# Shaping a minibinder against a YbaB/EbfC family protein

The target was a YbaB/EbfC family DNA-binding protein from Streptosporangiales.

Target sequence: MFGPEIDPANISERELDEAARQGERMLAWLESAQEELRAVVGTGEGPSGHVRVTVDADGRVLDVRYDQRALRLGGQDLAEETLAAVRAAAADGRRRTHDLMREAVPGYDPDRTQAELERLLGSERA

Starting minibinder: NEFREAMEELREVLRGDGGPLELLRRLARVVRRIIRLAEREAARIEASPDADSPEGRRMIRKLRRVIRIYRRAFRVATDLLFILIRRFRRERR

In silico complex, binder last:
């Protein structure tokens, strides 16, 4: 009932209600993106297909499977096959992440994003 | 009004068509600014006679709600930025 004395520095009740609604929408979007990205699992196989590796979103190895024929390889050959499978799993995880970003972000471009990363880290040398 | 300006900046960041890393960086920055402005206003009201009025208590509750939501948004946005940084780092041979 009294005339409003609105200090430009003060936050109005209406502005807080709008901020809460905006914040909740933004948070829902962020949490959905976080859940999807964290669920990305990469899988890969060695060149002969006898070793399969699964990695999580952080690149941690979740699972390594050898088929019976893998056990016939010499130790060095098995190690090389396993490392190749790990690299393939990591690459698959990155591809799946690109797919998610392409769906979620209008205008997503993997090469532009890579350049953006290099600028952010300050690793551009010329 | 600093808070209104920060909220307008937030809306511009969310409508922007920059890359995802730039989006998340700008988002985290503006979200943190909104938190600080809301915290400052809550502290101002708490230090005033209005802290004990029904209107002051209602404002403090709303400010705390905004702070809670935006602190959570800041944590998630920062986590997303970190995830993307790790995933887009080039592999070395």
């Amino acid at each position: 009932m009294f005339g409003p004395e609105i200090d430009p520095a003060n936050i109005s009740e209406r502005e807080l209600d709008e901020a809460a609604r905006q914040g909740e929408r933004m948070l829902a979007w962020l949490e959905s993106a976080q859940e999807e990205l964290r669920a990305v699992v990469g899988t890969g196989e060695g060149p002969s297909g006898h070793v399969r590796v699964t990695v999580d979103a952080d690149g941690r190895v979740l699972d390594v499977r050898y088929d019976q024929r893998a056990l016939r390889l010499g130790g060095q050959d098995l190690a090389e096959e396993t490392l190749a499978a790990v690299r393939a799993a990591a690459a698959d995880g990155r591809r799946r992440t690109h797919d998610l970003m392409r769906e979620a972000v209008p205008g997503y471009d993997p090469d532009r994003t890579q350049a953006e990363l290099e600028r952010l880290l300050g690793s551009e040398r010329a | 009004n600093e808070f209104r300006e920060a909220m307008e900046e937030l809306r511009e960041v969310l409508r922007g068509d920059g890359g995802p890393l730039e989006l998340l960086r700008r988002l985290a920055r503006v979200v943190r600014r909104i938190i600080r402005l809301a915290e400052r206003e809550a502290a101002r009201i708490e230090a005033s006679p209005d802290a004990d009025s029904p209107e002051g208590r209602r404002m403090i509750r709303k400010l705390r709600r905004v702070i809670r939501i935006y602190r959570r948004a800041f944590r998630v946005a920062t986590d997303l930025l970190f995830i993307l940084i790790r995933r887009f780092r080039r592999e070395r041979r």

Every structure and binding outcome here was computed, and none was measured.

## The edges of the interface

Once R44A/R58Q/E91S was made in round 1, the predicted interaction stayed level with the reference, the best design so far and initially the starting one. In binder helix 3, Q58 lost the salt bridge to target E13 and S91 let go of target R94, while A44 in helix 2 gave up a glancing touch on target N10. These contacts seemed dispensable. Here, as after every tie, the mutations were dropped.

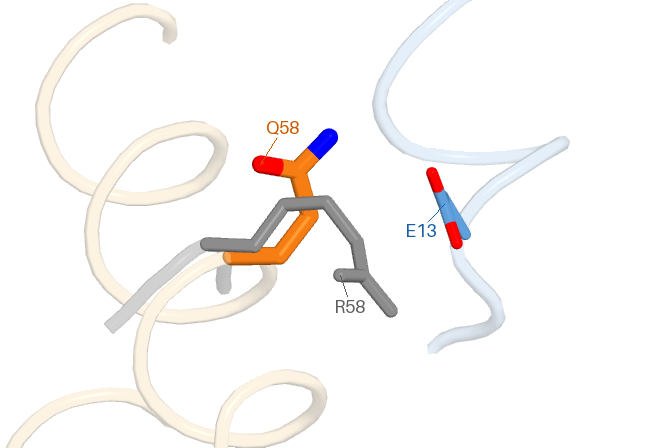
R58Q beside target E13, with the old side chain gray, the new one orange and the target blue. Dashes in these pictures mark polar contacts in a single prediction; a bond that most other predictions lack is treated as absent in the text.

For I85T/R87I/R90N, near the end of helix 3, round 2 computed unaltered binding. The smaller T85 kept target L117 but lost L120. I87 could not make arginine's hydrogen bonds to target L37, A57 and T97, and rested against R94 and T97 instead. N90 only grazed target R94.

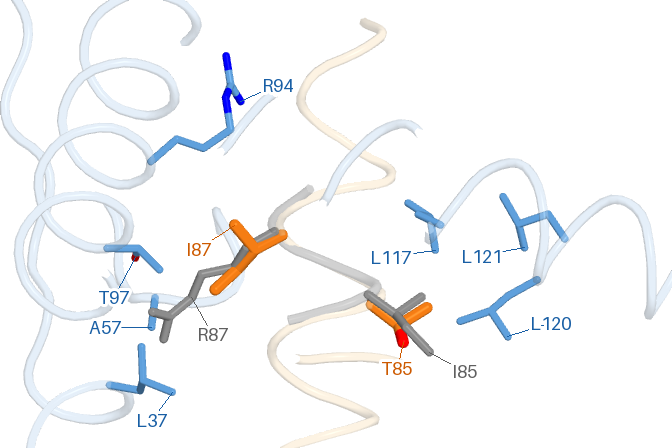
R87I and I85T with target L37, A57, R94, T97, L117 and L120.

With I85T/R89A/R90N in round 3, the complex was predicted to form as readily as before. T85 again lost target L120, A89 skimmed target L117 as arginine had, and position 90 stayed out of steady contact.

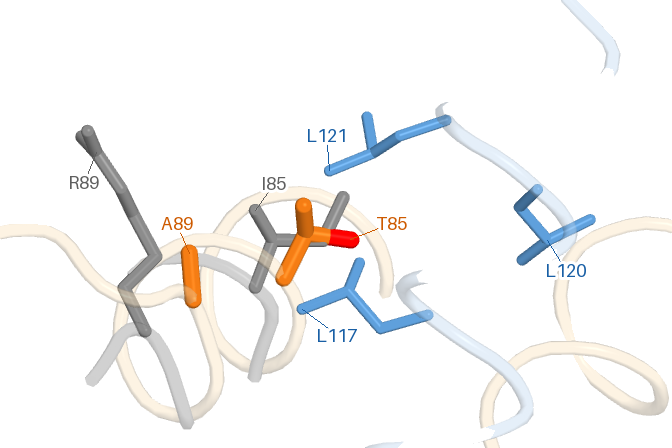
I85T and R89A with target L117, L120 and L121.

E22Y, in round 4, preserved the modelled interaction. This helix 2 mutation removed a negative charge beside target E116, and a backbone hydrogen bond to that residue appeared. The like charges had apparently cost little.

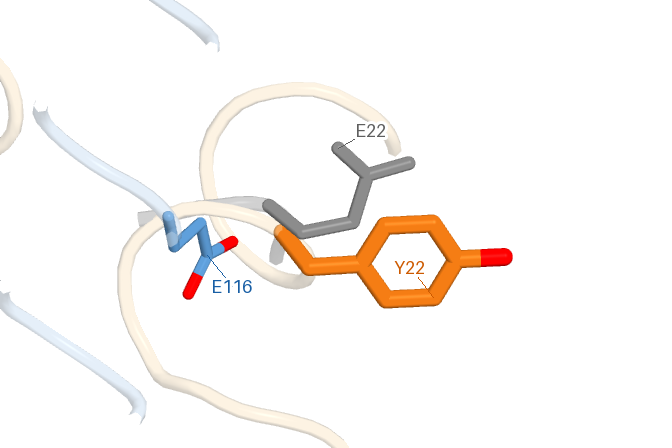
E22Y beside target E116.

Round 5 computed unchanged binding for A73E/L84F/F88I in helix 3. E73 reached further than alanine, meeting target G23, M26, L27 and L30. F84 traded target L37 for T97, Y108 and T113 while keeping M101. I88 lost target H98, Y108 and a backbone hydrogen bond to Q114, but gained L117. The ring added at 84 may have covered for the one removed at 88.

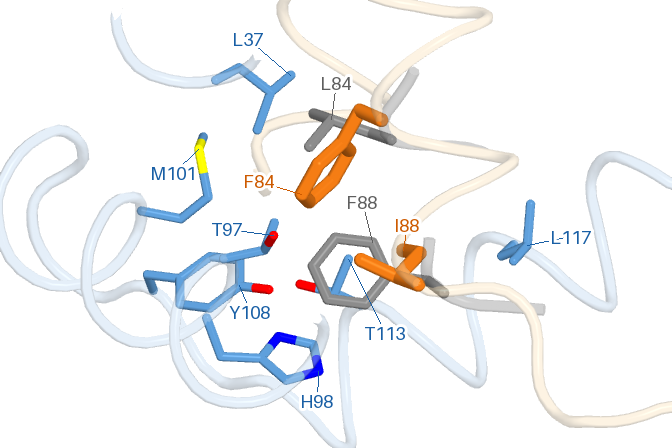
F88I and L84F with target L37, T97, H98, M101, Y108, T113 and L117.

## The long face of helix 3 and its neighbors

With L63Y in round 6, the complex was expected to form just as readily. Tyrosine lay against target L16 as leucine had, so there seemed to be room for a ring but no reward for it.

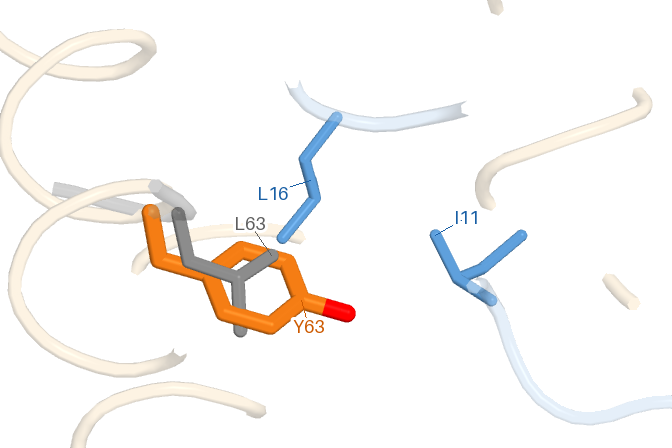
L63Y with target I11 and L16.

After V66G/L80F/R86G in round 7, the predicted interaction held steady. G66 gave up target L16, A19 and A20, and G86 lost the salt bridge to target D58. F80 shifted from target L30 and Q34 toward L37, keeping A33. New contacts from binder P20 and L23 to target V105 may have offset the losses.

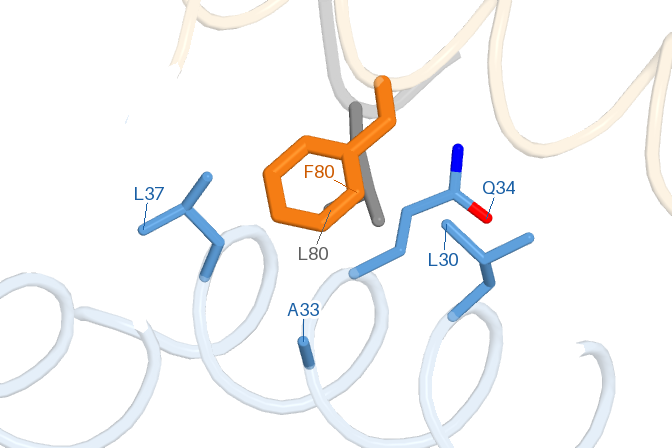
L80F with target L30, A33, Q34 and L37.

Computed binding was also unaltered for R72N/D79A/E91D in round 8. N72 stayed against target L27 without the salt bridge to E31, A79 lost the polar links to target Q34 and R38, and D91 fell short of target R94. Such charge pairs may earn little because water competes for them.

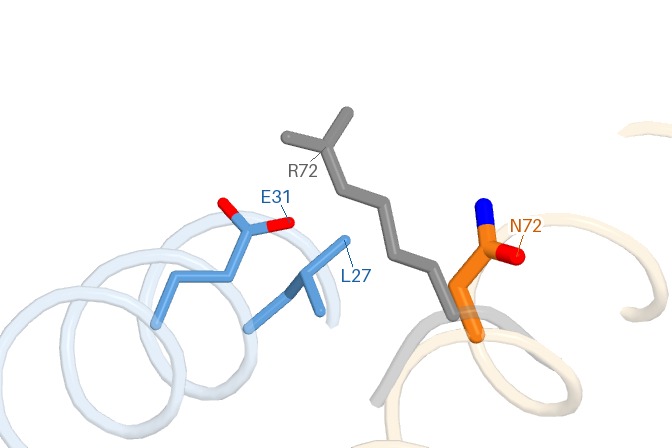
R72N with target L27 and E31.

With R25M/R44Y/V76N in round 9, the complex was predicted to form less readily, and the reference stood. In helix 2, M25 lost target L120, while Y44 found target E5 and P8. N76 kept target L30 but lost E31 and Q34. A polar amide plausibly suited that leucine less well than valine did, though no mutation was tested alone.

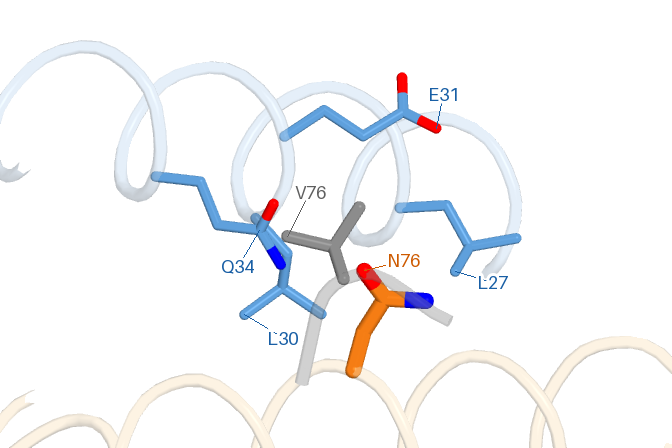
V76N with target L27, L30, E31 and Q34.

D79N, in round 10, left the modelled interaction intact. The neutral amide kept the hydrogen bond to target Q34 and lost the salt bridge to R38, suggesting that the charge was optional.

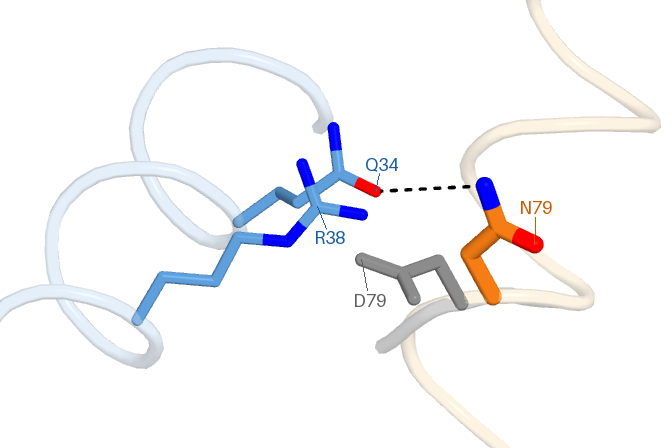
D79N with target Q34 and R38.

Round 11 computed equivalent binding for M7I/V76H/R87I. In helix 1, I7 kept target A19 but lost Q22, and I87 retained only target T97. H76 lay against target L27, L30 and E31 and hydrogen-bonded to E31 and Q34. Position 76 could therefore take a polar side chain, perhaps provided it still covered the target surface.

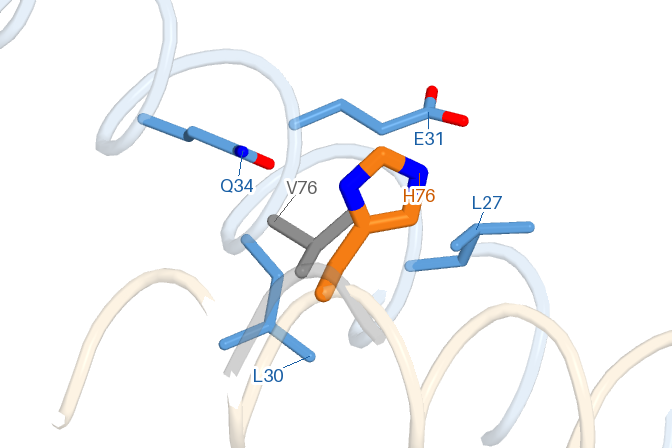
V76H with target L27, L30, E31 and Q34.

With G18Q/A73S/A77L in round 12, the complex was expected to form as readily as the reference. Q18, in a loop, brushed target V105, and S73 remained as loosely engaged as alanine. L77 reached only target L30, as A77 had, while binder L27 lost target M26 and L30. The extra bulk may simply have displaced a neighbor.

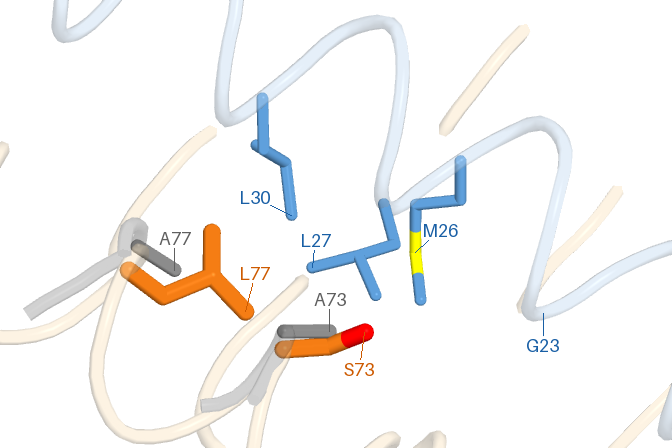
A73S and A77L with target G23, M26, L27 and L30.

Once L24I was made in round 13, predicted binding stayed where it was. This helix 2 leucine had only grazed target L30, and isoleucine made no lasting contact, so little seemed at stake.

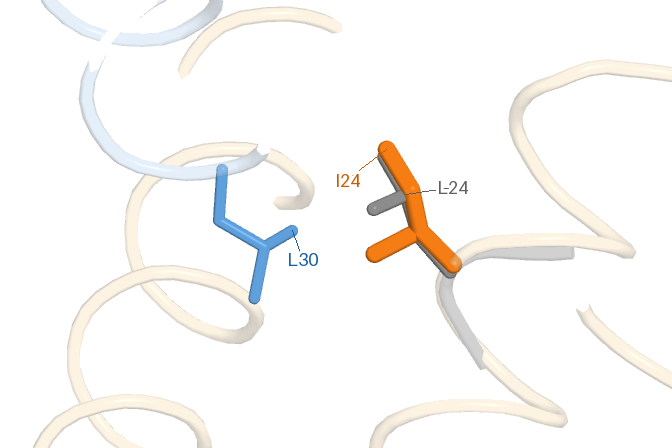
L24I near target L30.

## Around the C-terminal end of helix 3

For R4H/L14Y/R87N, round 14 computed no change in binding. In helix 1, H4 lost the salt bridge to target E15, and Y14 only skimmed target M26 and W29. The shorter N87 lost arginine's hydrogen bonds. Binder R90 also came close to target R94, a pairing of like charges.

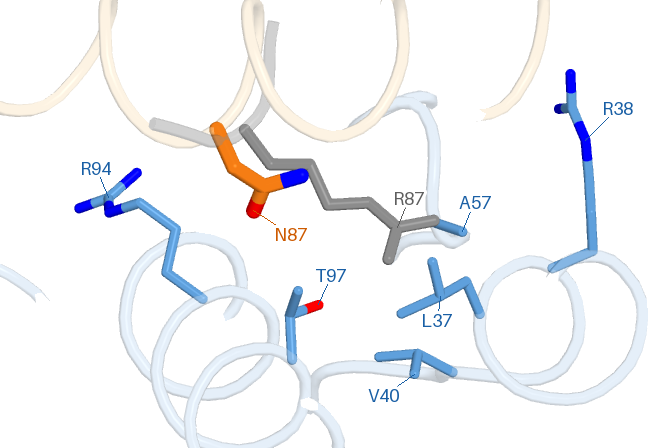
R87N with target L37, A57, R94 and T97.

With R90N alone in round 15, the complex was predicted to form more readily, and this design became the reference. The contacts did not explain the gain, since neither side chain held the target steadily. Removing a positive charge near target R94 may have helped.

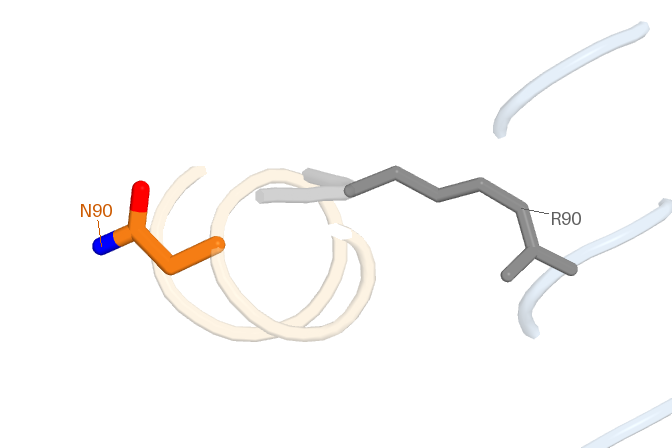
R90N, with the old binder laid onto the new pose and no target residue close enough to be drawn.

Adding I85T in round 16 undermined the predicted interaction, so I85 stayed. Both side chains met target L117, but threonine's smaller, partly polar surface probably suited a leucine less well. Binder R87 also lost its hydrogen bond to the backbone of target L37. This penalty may have masked the benefit of R90N in rounds 2 and 3.

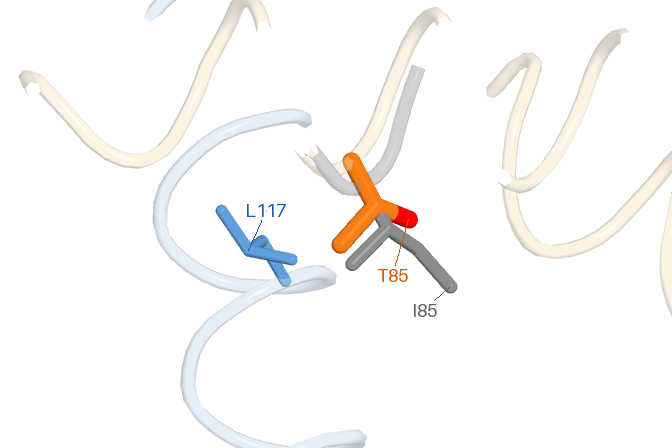
I85T beside target L117.

Round 17 computed weaker binding for R44S/R72V/R87T, which was discarded. S44 lost a faint touch on target N10, and V72 lost the salt bridge to target E31. T87 gave up target L37, A57 and a salt bridge to D58, settling against R94 and T97. All three arginines had been replaced in earlier ties, so the cost could not be pinned on any one.

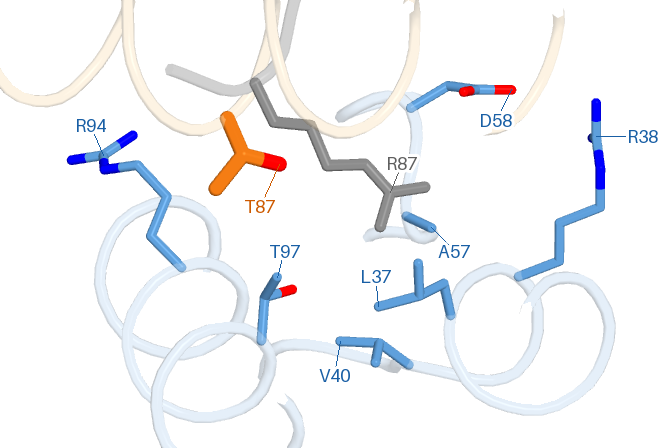
R87T with target L37, A57, D58, R94 and T97.

## The helix 2 patch and the flanks of helix 3

With L21F/K62R/E91M in round 18, the complex was predicted to form more readily, making this the new reference. F21 offered a broader surface to the same target residues as leucine: T113, E116, L117 and L120. R62 kept lysine's salt bridges to target E13 and D17. M91 exchanged a hydrogen bond to target H98 for packing across R94, T97 and H98. Fuller nonpolar contact was a plausible cause, but the three mutations were never separated.

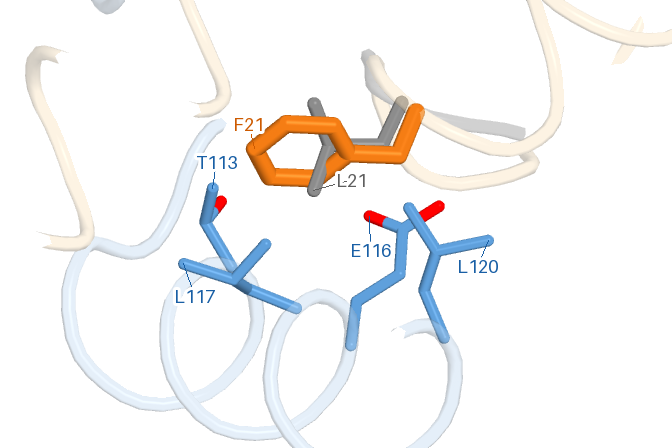
L21F with target T113, E116, L117 and L120.

After E41A/A77I/I83E in round 19, the modelled interaction matched the reference, which was kept. A41 in helix 2 largely lost target I11, and I77 still met only target L30. E83 formed a salt bridge with target R38 while binder D79 lost its own, apparently a change of partner with no net gain.

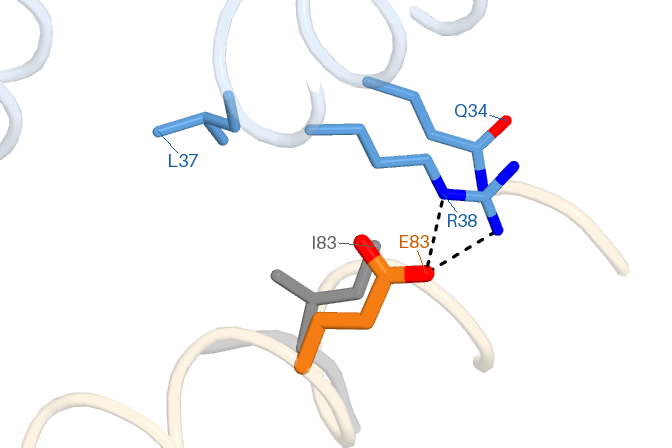
I83E with target Q34, L37 and R38.

## The whole interface

The best design came from round 18 and carried L21F/K62R/R90N/E91M. It was predicted to bind better than the start, with a confidently modelled interface.

Final minibinder: NEFREAMEELREVLRGDGGPFELLRRLARVVRRIIRLAEREAARIEASPDADSPEGRRMIRRLRRVIRIYRRAFRVATDLLFILIRRFRNMRR

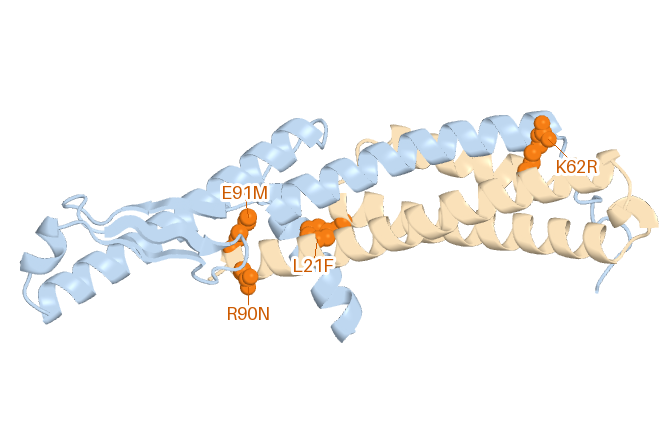
The final complex, with the target pale blue, the binder pale orange and the side chains that differ from the start as orange spheres.

The predictions favored nonpolar cover for the target's T113, L117 and L120 patch, supplied by binder F21, I85 and F88. Isoleucine over threonine at 85 was the clearest preference there. Nearby, they favored neutral asparagine over arginine at binder 90, and the best design placed methionine at 91 against target R94, T97 and H98.

Along the target's long helix, binder F3, M59, L63 and V66 surrounded L16, while V76, A77 and L80 covered L30. Binder Y70 hydrogen-bonded to the backbone of target A19 and G23, though its importance was never tested. Larger side chains at 63 and 77 brought no predicted benefit.

Positive binder residues at 62, 65 and 72 complemented target E13, D17, E24 and E31, yet several designs shed salt bridges at no predicted cost. The predictions thus favored keeping the hydrophobic fit ahead of adding charge pairs. They argued against threonine at 85 and arginine at 90 and, less firmly, against the combinations that put asparagine at 76 or threonine at 87.